# Editing an antibody against a Nocardioides acyltransferase

The surface this antibody covers on the Nocardioides acyltransferase is a stretch of loops and strands, where isoleucine, methionine and proline side chains lie among charged residues and exposed backbone. Every structure and binding effect described here is computed, and none has been measured.

Target sequence: MFIGAGGAIREDVWLQCERDHSRITIGDRVTISRCVEIASIDPITLGDDCVIGFGSLITSGDHQRVDRRLTRPTGPITIGSSVFIGQGAIVMGGVTIGDGATVGAHAIVTRDVAPGQTVVGIPARPLGS

Starting antibody Fv: VH: QVQLQESGPGLVKPSETLSLTCTVSGFSVGSDFWHWVRQAPGKGLEWLGVIAIRGRTGYNTPFTSRLTISVDTSKNQFSLKLSSVTAADTAVYYCARLPDKDPAHWGQGTLVTVSS VL: EIVLTQSPDFQSVTPKEKVTITCRASQSVSTDLHWYQQKPDQSPKLLIKHASTLESGIPSRFSGSGSGTDFTLTINSLEAEDAATYYCQQDHTSLYTFGQGTKLEIK

Numbering runs sequentially along each chain, and antibody residues are marked heavy or light. Each variant is built on the template, the best design so far, and compared with it.

## Heavy serine 28 to proline and serine 31 to valine

What happens when two CDR-H1 serines become nonpolar? The variant is predicted to bind better and becomes the template.

Heavy Ser28 hydrogen-bonds to the backbone of target Gln64, a residue that proline only grazes. Heavy Val31 packs against target Asp62, replacing serine's hydrogen bond, while light Ser94 gains a bond to the backbone of target Val120. Proline may steady the loop and valine may improve packing, but their contributions cannot be separated.

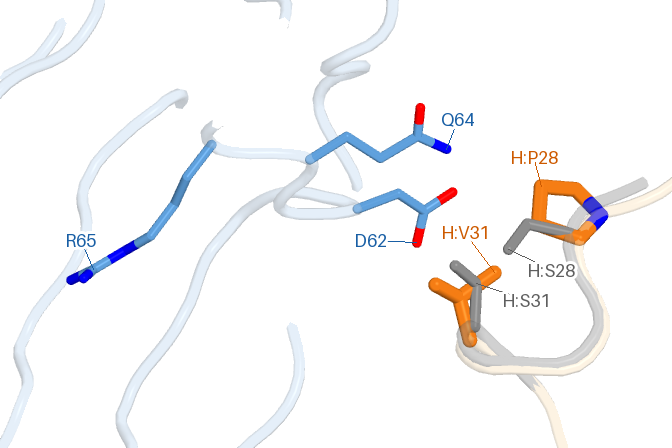
Heavy serine 28 to proline and serine 31 to valine, with old side chains gray, new ones orange, and target Asp62, Gln64 and Arg65 blue. Here and below, any dashes link polar atoms that lie close in one sampled model; the text follows the consensus of the predictions, so the two can differ.

## Heavy arginine 56 to leucine

How does leucine fare at this CDR-H2 position? Predicted affinity is lower, so arginine stays.

Heavy Arg56 lies against target Ile90 and Ile108 and hydrogen-bonds to the backbone of target Gly88. Leucine keeps only the Ile108 contact, and new contacts elsewhere apparently do not compensate. Arginine probably suits this spot because it combines a long hydrocarbon stem with a polar tip.

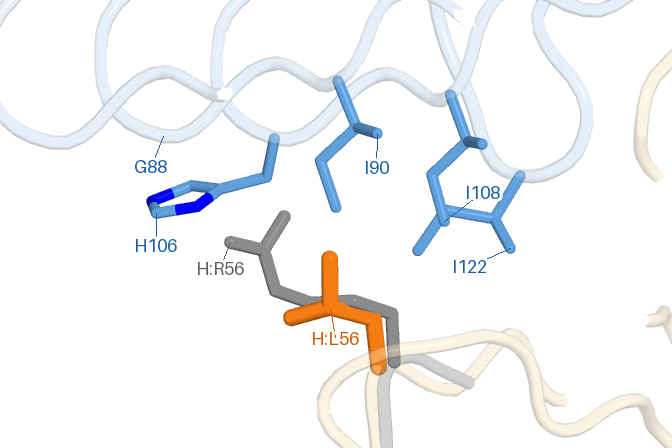
Heavy arginine 56 to leucine, beside target Gly88, Ile90 and Ile108.

## Light serine 94 to phenylalanine

What does an aromatic ring do here in CDR-L3? It is expected to hurt greatly and is dropped.

Light Ser94 hydrogen-bonds to the backbone of target Val120 and Pro123. The variant yields no reliable model of the complex, but phenylalanine lacks a hydroxyl and may be too large to sit so near the target's main chain.

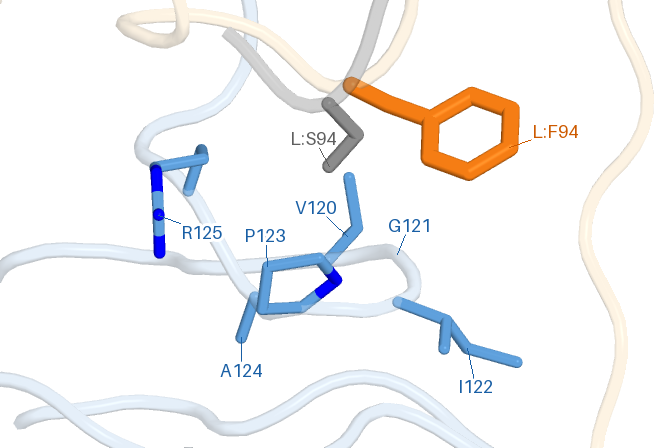
Light serine 94 to phenylalanine, with target Val120 through Arg125.

## Heavy lysine 101 to leucine

How does removing this CDR-H3 charge play out? The edit is computed to be strongly unfavorable, and the template keeps lysine.

Heavy Lys101 hydrogen-bonds to the backbone of target Gly93 and Thr110. Leucine's shorter, nonpolar side chain cannot make such bonds, a plausible cause, although the variant's placement is too uncertain to confirm it.

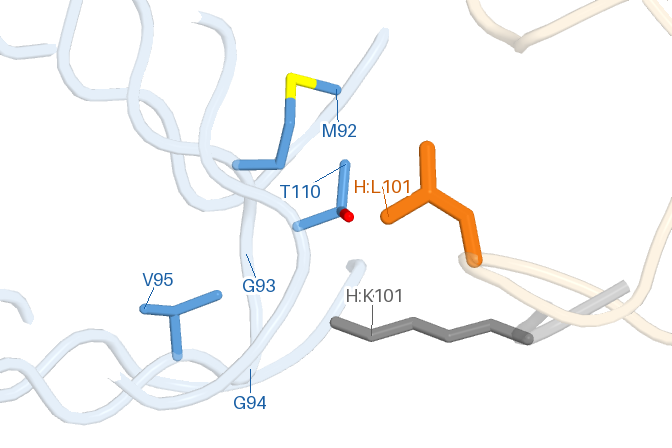
Heavy lysine 101 to leucine, near target Met92, Gly93 and Thr110.

## Heavy valine 31 to leucine, light threonine 93 to tyrosine and light serine 94 to arginine

What follows from enlarging these CDR-H1 and CDR-L3 side chains? The variant is predicted to bind far worse and is set aside.

In the template, heavy Val31 rests against target Asp62, light Thr93 meets target Ser129, and light Ser94 bonds to target backbone. The new contacts cannot be established. Crowding at light 94 would fit the phenylalanine result, but any of these edits could contribute.

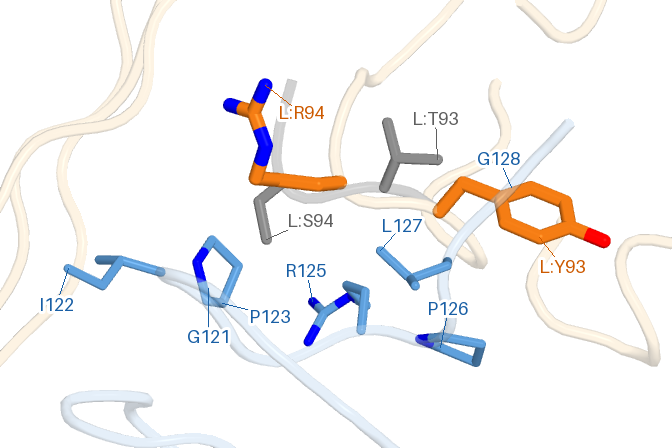
Light threonine 93 to tyrosine and serine 94 to arginine, with target Ile122, Pro123 and Arg125.

## Heavy valine 31 to asparagine, heavy arginine 56 to valine and light aspartate 32 to glutamate

How do these edits across CDR-H1, CDR-H2 and CDR-L1 combine? Predicted affinity is much lower, and none is kept.

No dependable structure emerges. Asparagine puts a polar group where heavy Val31 meets target Asp62, and valine lacks the reach of heavy Arg56 toward target Gly88. Glutamate keeps the charge of light Asp32 but might misalign its salt bridge with target Arg111. The cause remains unresolved.

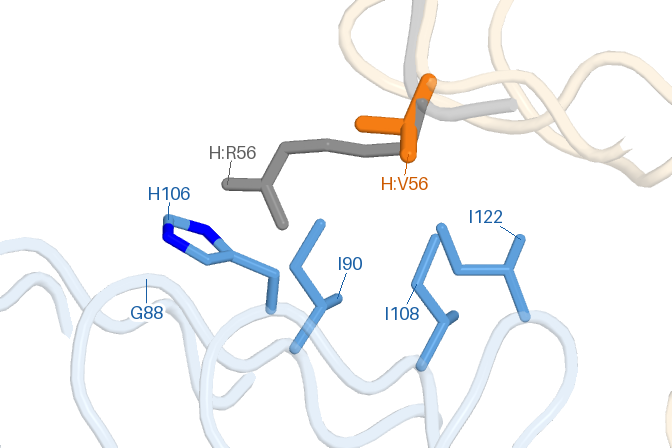
Heavy arginine 56 to valine, beside target Gly88, Ile90 and Ile108.

## Heavy phenylalanine 33 to isoleucine, lysine 101 to arginine and aspartate 102 to tyrosine

What comes of reshaping CDR-H1 and CDR-H3 together? The combination is expected to help, and all three edits enter the template.

Heavy Ile33 retains phenylalanine's contacts with target Thr110 and Pro123 but gives up Ile108 and Ile122. Heavy Arg101 keeps the bond to target Gly93's backbone, loses the one to Thr110, and packs against target Met92 and Thr110. Heavy Tyr102 hydrogen-bonds to the backbone of target Thr74, whereas aspartate has no consistent partner.

Elsewhere, heavy Pro28, Val31 and Ala52 gain packing against target Arg72, Thr74 and Ile108 respectively, while light Ser94 loses its bond to target Val120. Broader heavy-chain contact may explain the gain, with no single edit earning the credit.

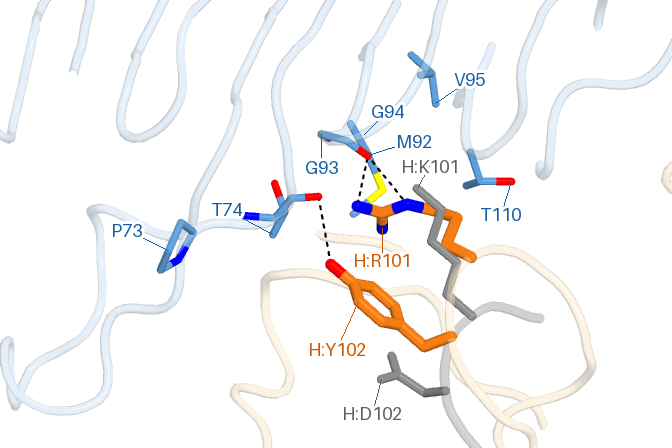
Heavy lysine 101 to arginine and aspartate 102 to tyrosine, with target Thr74, Met92, Gly93 and Thr110.

## Light histidine 92 to proline

How does CDR-L3 respond to proline? The variant is predicted to bind much worse, so histidine remains.

Light His92 only brushes target Arg125 and Pro126, and the variant cannot be placed reliably, so contacts do not explain the result. Proline's restricted backbone might distort the loop that carries light Asp91 and Ser94.

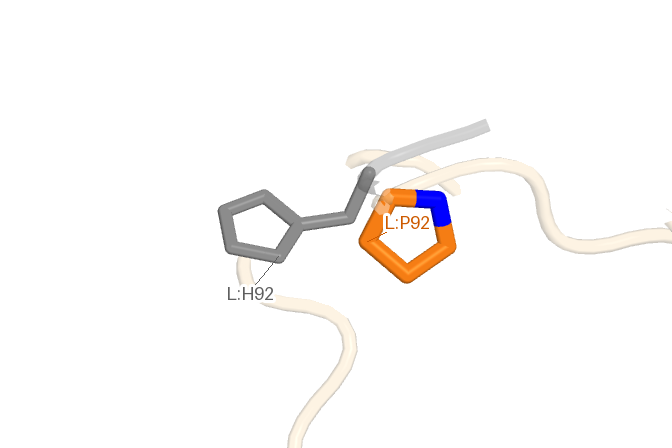
Light histidine 92 to proline, with no target residue near enough to draw.

## Light tyrosine 96 to tryptophan

What does a larger ring do at this CDR-L3 site? The edit is computed to be unfavorable and is left out.

Both rings pack against target Pro123, but only tyrosine hydrogen-bonds to target Arg125. Losing that bond seems to outweigh a new contact between heavy Ile33 and target Met92.

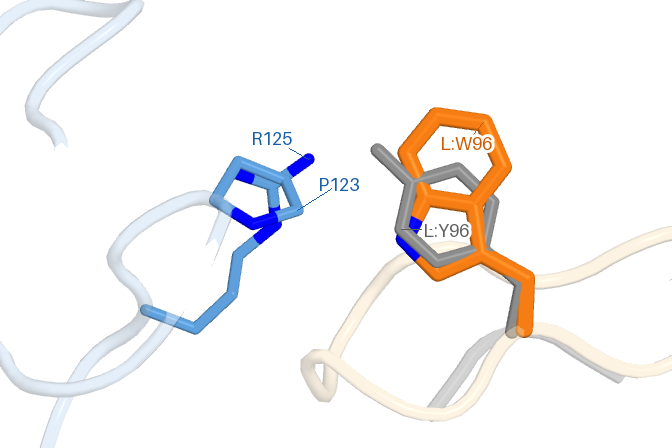
Light tyrosine 96 to tryptophan, beside target Pro123 and Arg125.

## Heavy aspartate 32 to phenylalanine

What if this CDR-H1 acid becomes aromatic? Predicted affinity is higher, making this variant the template.

Heavy Asp32 scarcely reaches target Met92, whereas phenylalanine settles against target Thr110. Heavy Pro28 gains contact with target Asp62, and heavy Arg101 leaves target Thr110 and bonds to the backbone of target Gly94. Covering threonine's methyl group may be worthwhile, even though heavy Ile53 loses target Ile90 and light Asp32 loses its salt bridge with target Arg111.

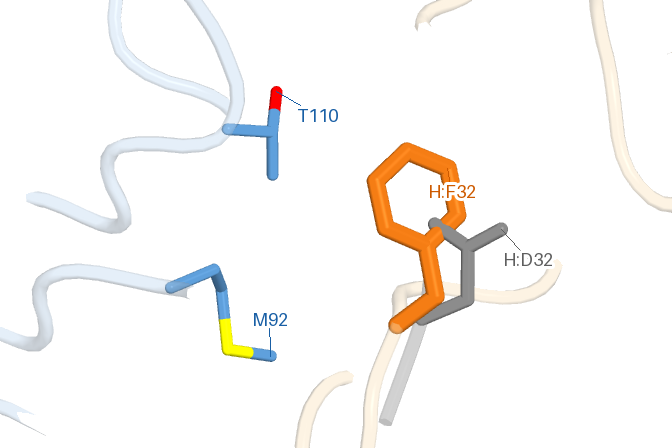
Heavy aspartate 32 to phenylalanine, with target Met92 and Thr110.

## Heavy alanine 52 to leucine, light threonine 93 to serine and light tyrosine 96 to phenylalanine

What about adding bulk in CDR-H2 while trimming CDR-L3? These edits are expected to hurt severely, and the template stands.

Heavy Ala52 already touches target Ile108, so leucine may crowd it. Light Thr93 only skims target Arg125, while phenylalanine removes the hydroxyl with which light Tyr96 can bond to that arginine. Without a trustworthy structure or separate edits, these remain possibilities.

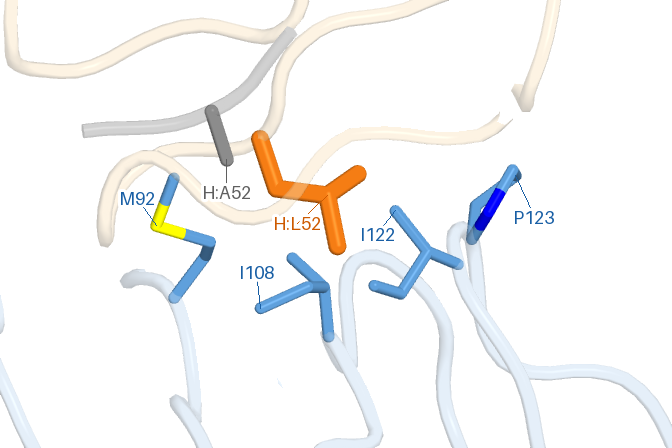
Heavy alanine 52 to leucine, overlaid on the template's pose, with target Met92, Ile108, Ile122 and Pro123.

## Heavy arginine 101 to lysine

What does returning to lysine in CDR-H3 do? Predicted affinity is essentially unchanged, and the template retains arginine.

Heavy Arg101 packs against target Gly94 and bonds to its backbone; lysine instead bonds to the backbone of target Thr74 and Gly93. Alongside the leucine result, this suggests that a long, positive hydrogen-bond donor matters more than its exact partner.

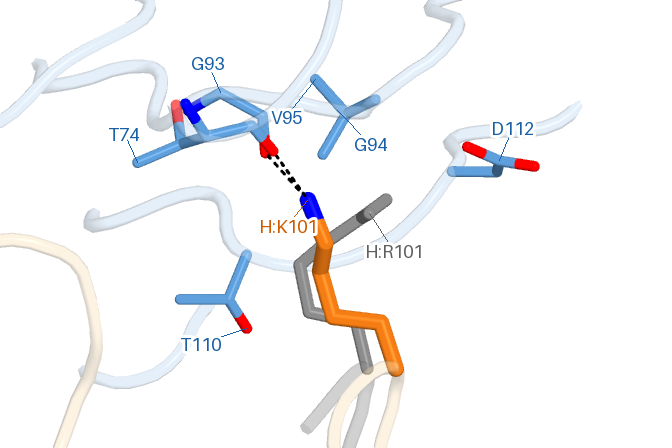
Heavy arginine 101 to lysine, near target Thr74, Gly93 and Gly94.

## Heavy phenylalanine 32 to histidine and valine 50 to asparagine

How do more polar residues fare in CDR-H1 and CDR-H2? The pair is computed to be highly unfavorable and is discarded.

Heavy His32 loses phenylalanine's contact with target Thr110. Heavy Val50 packs against target Ile122, but asparagine merely grazes Ile122 and Pro123. The antibody shifts, parting heavy Val31 from target Gly61 and Thr74, and heavy Ile33 from target Thr110. Nonpolar packing at one or both edited sites probably holds it in position.

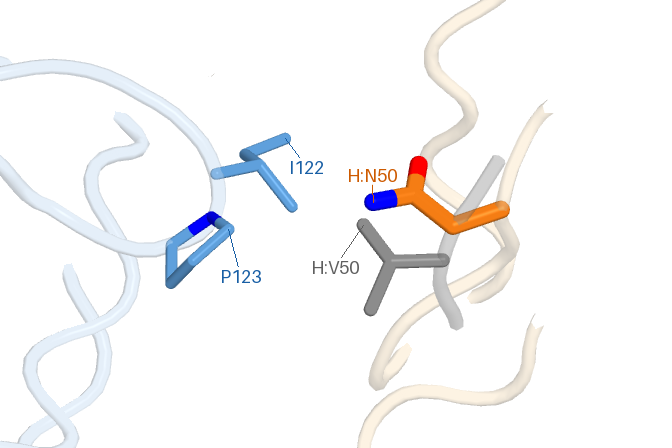
Heavy valine 50 to asparagine, beside target Ile122 and Pro123.

## Heavy valine 50 to tyrosine

And tyrosine alone at this CDR-H2 position? The variant is predicted to bind far worse, so valine stays.

No convincing arrangement shows what replaces valine's contact with target Ile122. The space may suit only a compact nonpolar side chain, which would also fit the asparagine variant.

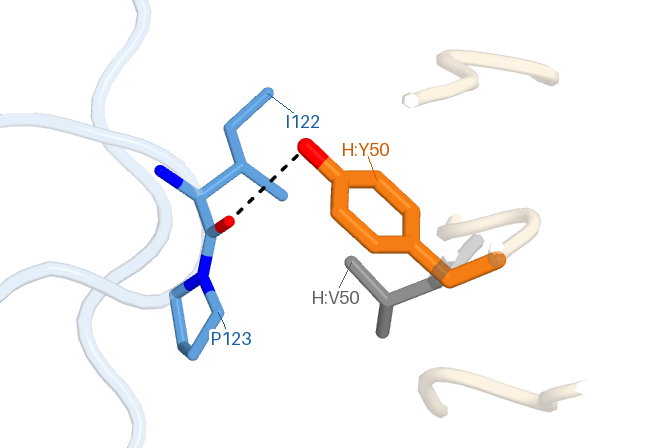
Heavy valine 50 to tyrosine, with target Ile122 and Pro123.

## Heavy glycine 30 to valine, arginine 54 to tyrosine and glycine 58 to isoleucine

What results from replacing two glycines and an arginine across CDR-H1 and CDR-H2? Predicted affinity is sharply lower, leaving the template unchanged.

Heavy Arg54 forms a salt bridge with target Glu37 and lies against target Leu57 and Ile90. Heavy Gly30 and Gly58 make only glancing contact with target Met92 and Ile122 respectively. Tyrosine cannot supply the salt bridge, and branched residues may strain the loops, but the variant's placement is uncertain and no edit is isolated.

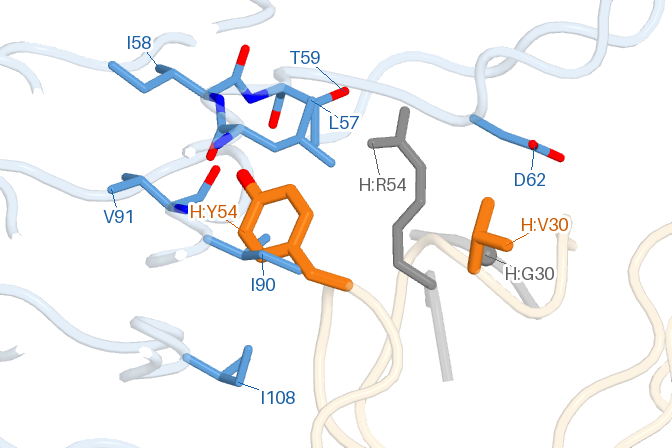
Heavy arginine 54 to tyrosine and glycine 30 to valine, overlaid on the template's pose, with target Leu57, Asp62 and Ile90.

## The resulting design

The best design is the template established by heavy aspartate 32 to phenylalanine. It carries heavy Pro28, Val31, Phe32, Ile33, Arg101 and Tyr102 with the original light chain. It is predicted to bind far better than the start, and its interface is modelled with confidence.

Final sequence: VH: QVQLQESGPGLVKPSETLSLTCTVSGFPVGVFIWHWVRQAPGKGLEWLGVIAIRGRTGYNTPFTSRLTISVDTSKNQFSLKLSSVTAADTAVYYCARLPDRYPAHWGQGTLVTVSS VL: EIVLTQSPDFQSVTPKEKVTITCRASQSVSTDLHWYQQKPDQSPKLLIKHASTLESGIPSRFSGSGSGTDFTLTINSLEAEDAATYYCQQDHTSLYTFGQGTKLEIK

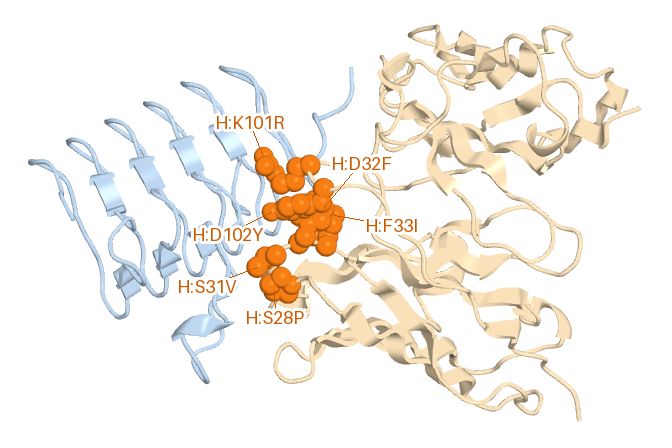
The whole final complex, with the target pale blue, the antibody pale orange, and side chains that differ from the start as orange spheres.

## What this target wants from a binder

The predictions favor nonpolar packing of the appropriate size: heavy Phe32 against target Thr110, and compact heavy Val50 against target Ile122. Heavy Pro28, Val31, Ile33 and Tyr102 are supported only as parts of combinations, as is keeping heavy Ala52 small.

They also favor hydrogen-bond donors facing the target's backbone: arginine at heavy 56, arginine or lysine at heavy 101, and a small serine at light 94. Light Tyr96 offers both a ring for target Pro123 and a hydroxyl for target Arg125. The modelled salt bridges join heavy Arg54 to target Glu37, and heavy Asp100 and light Asp91 to target Arg111, though none is tested alone.

The predictions argue against bulk at heavy 50 or light 94, leucine at heavy 56 or 101, tryptophan at light 96, and proline at light 92.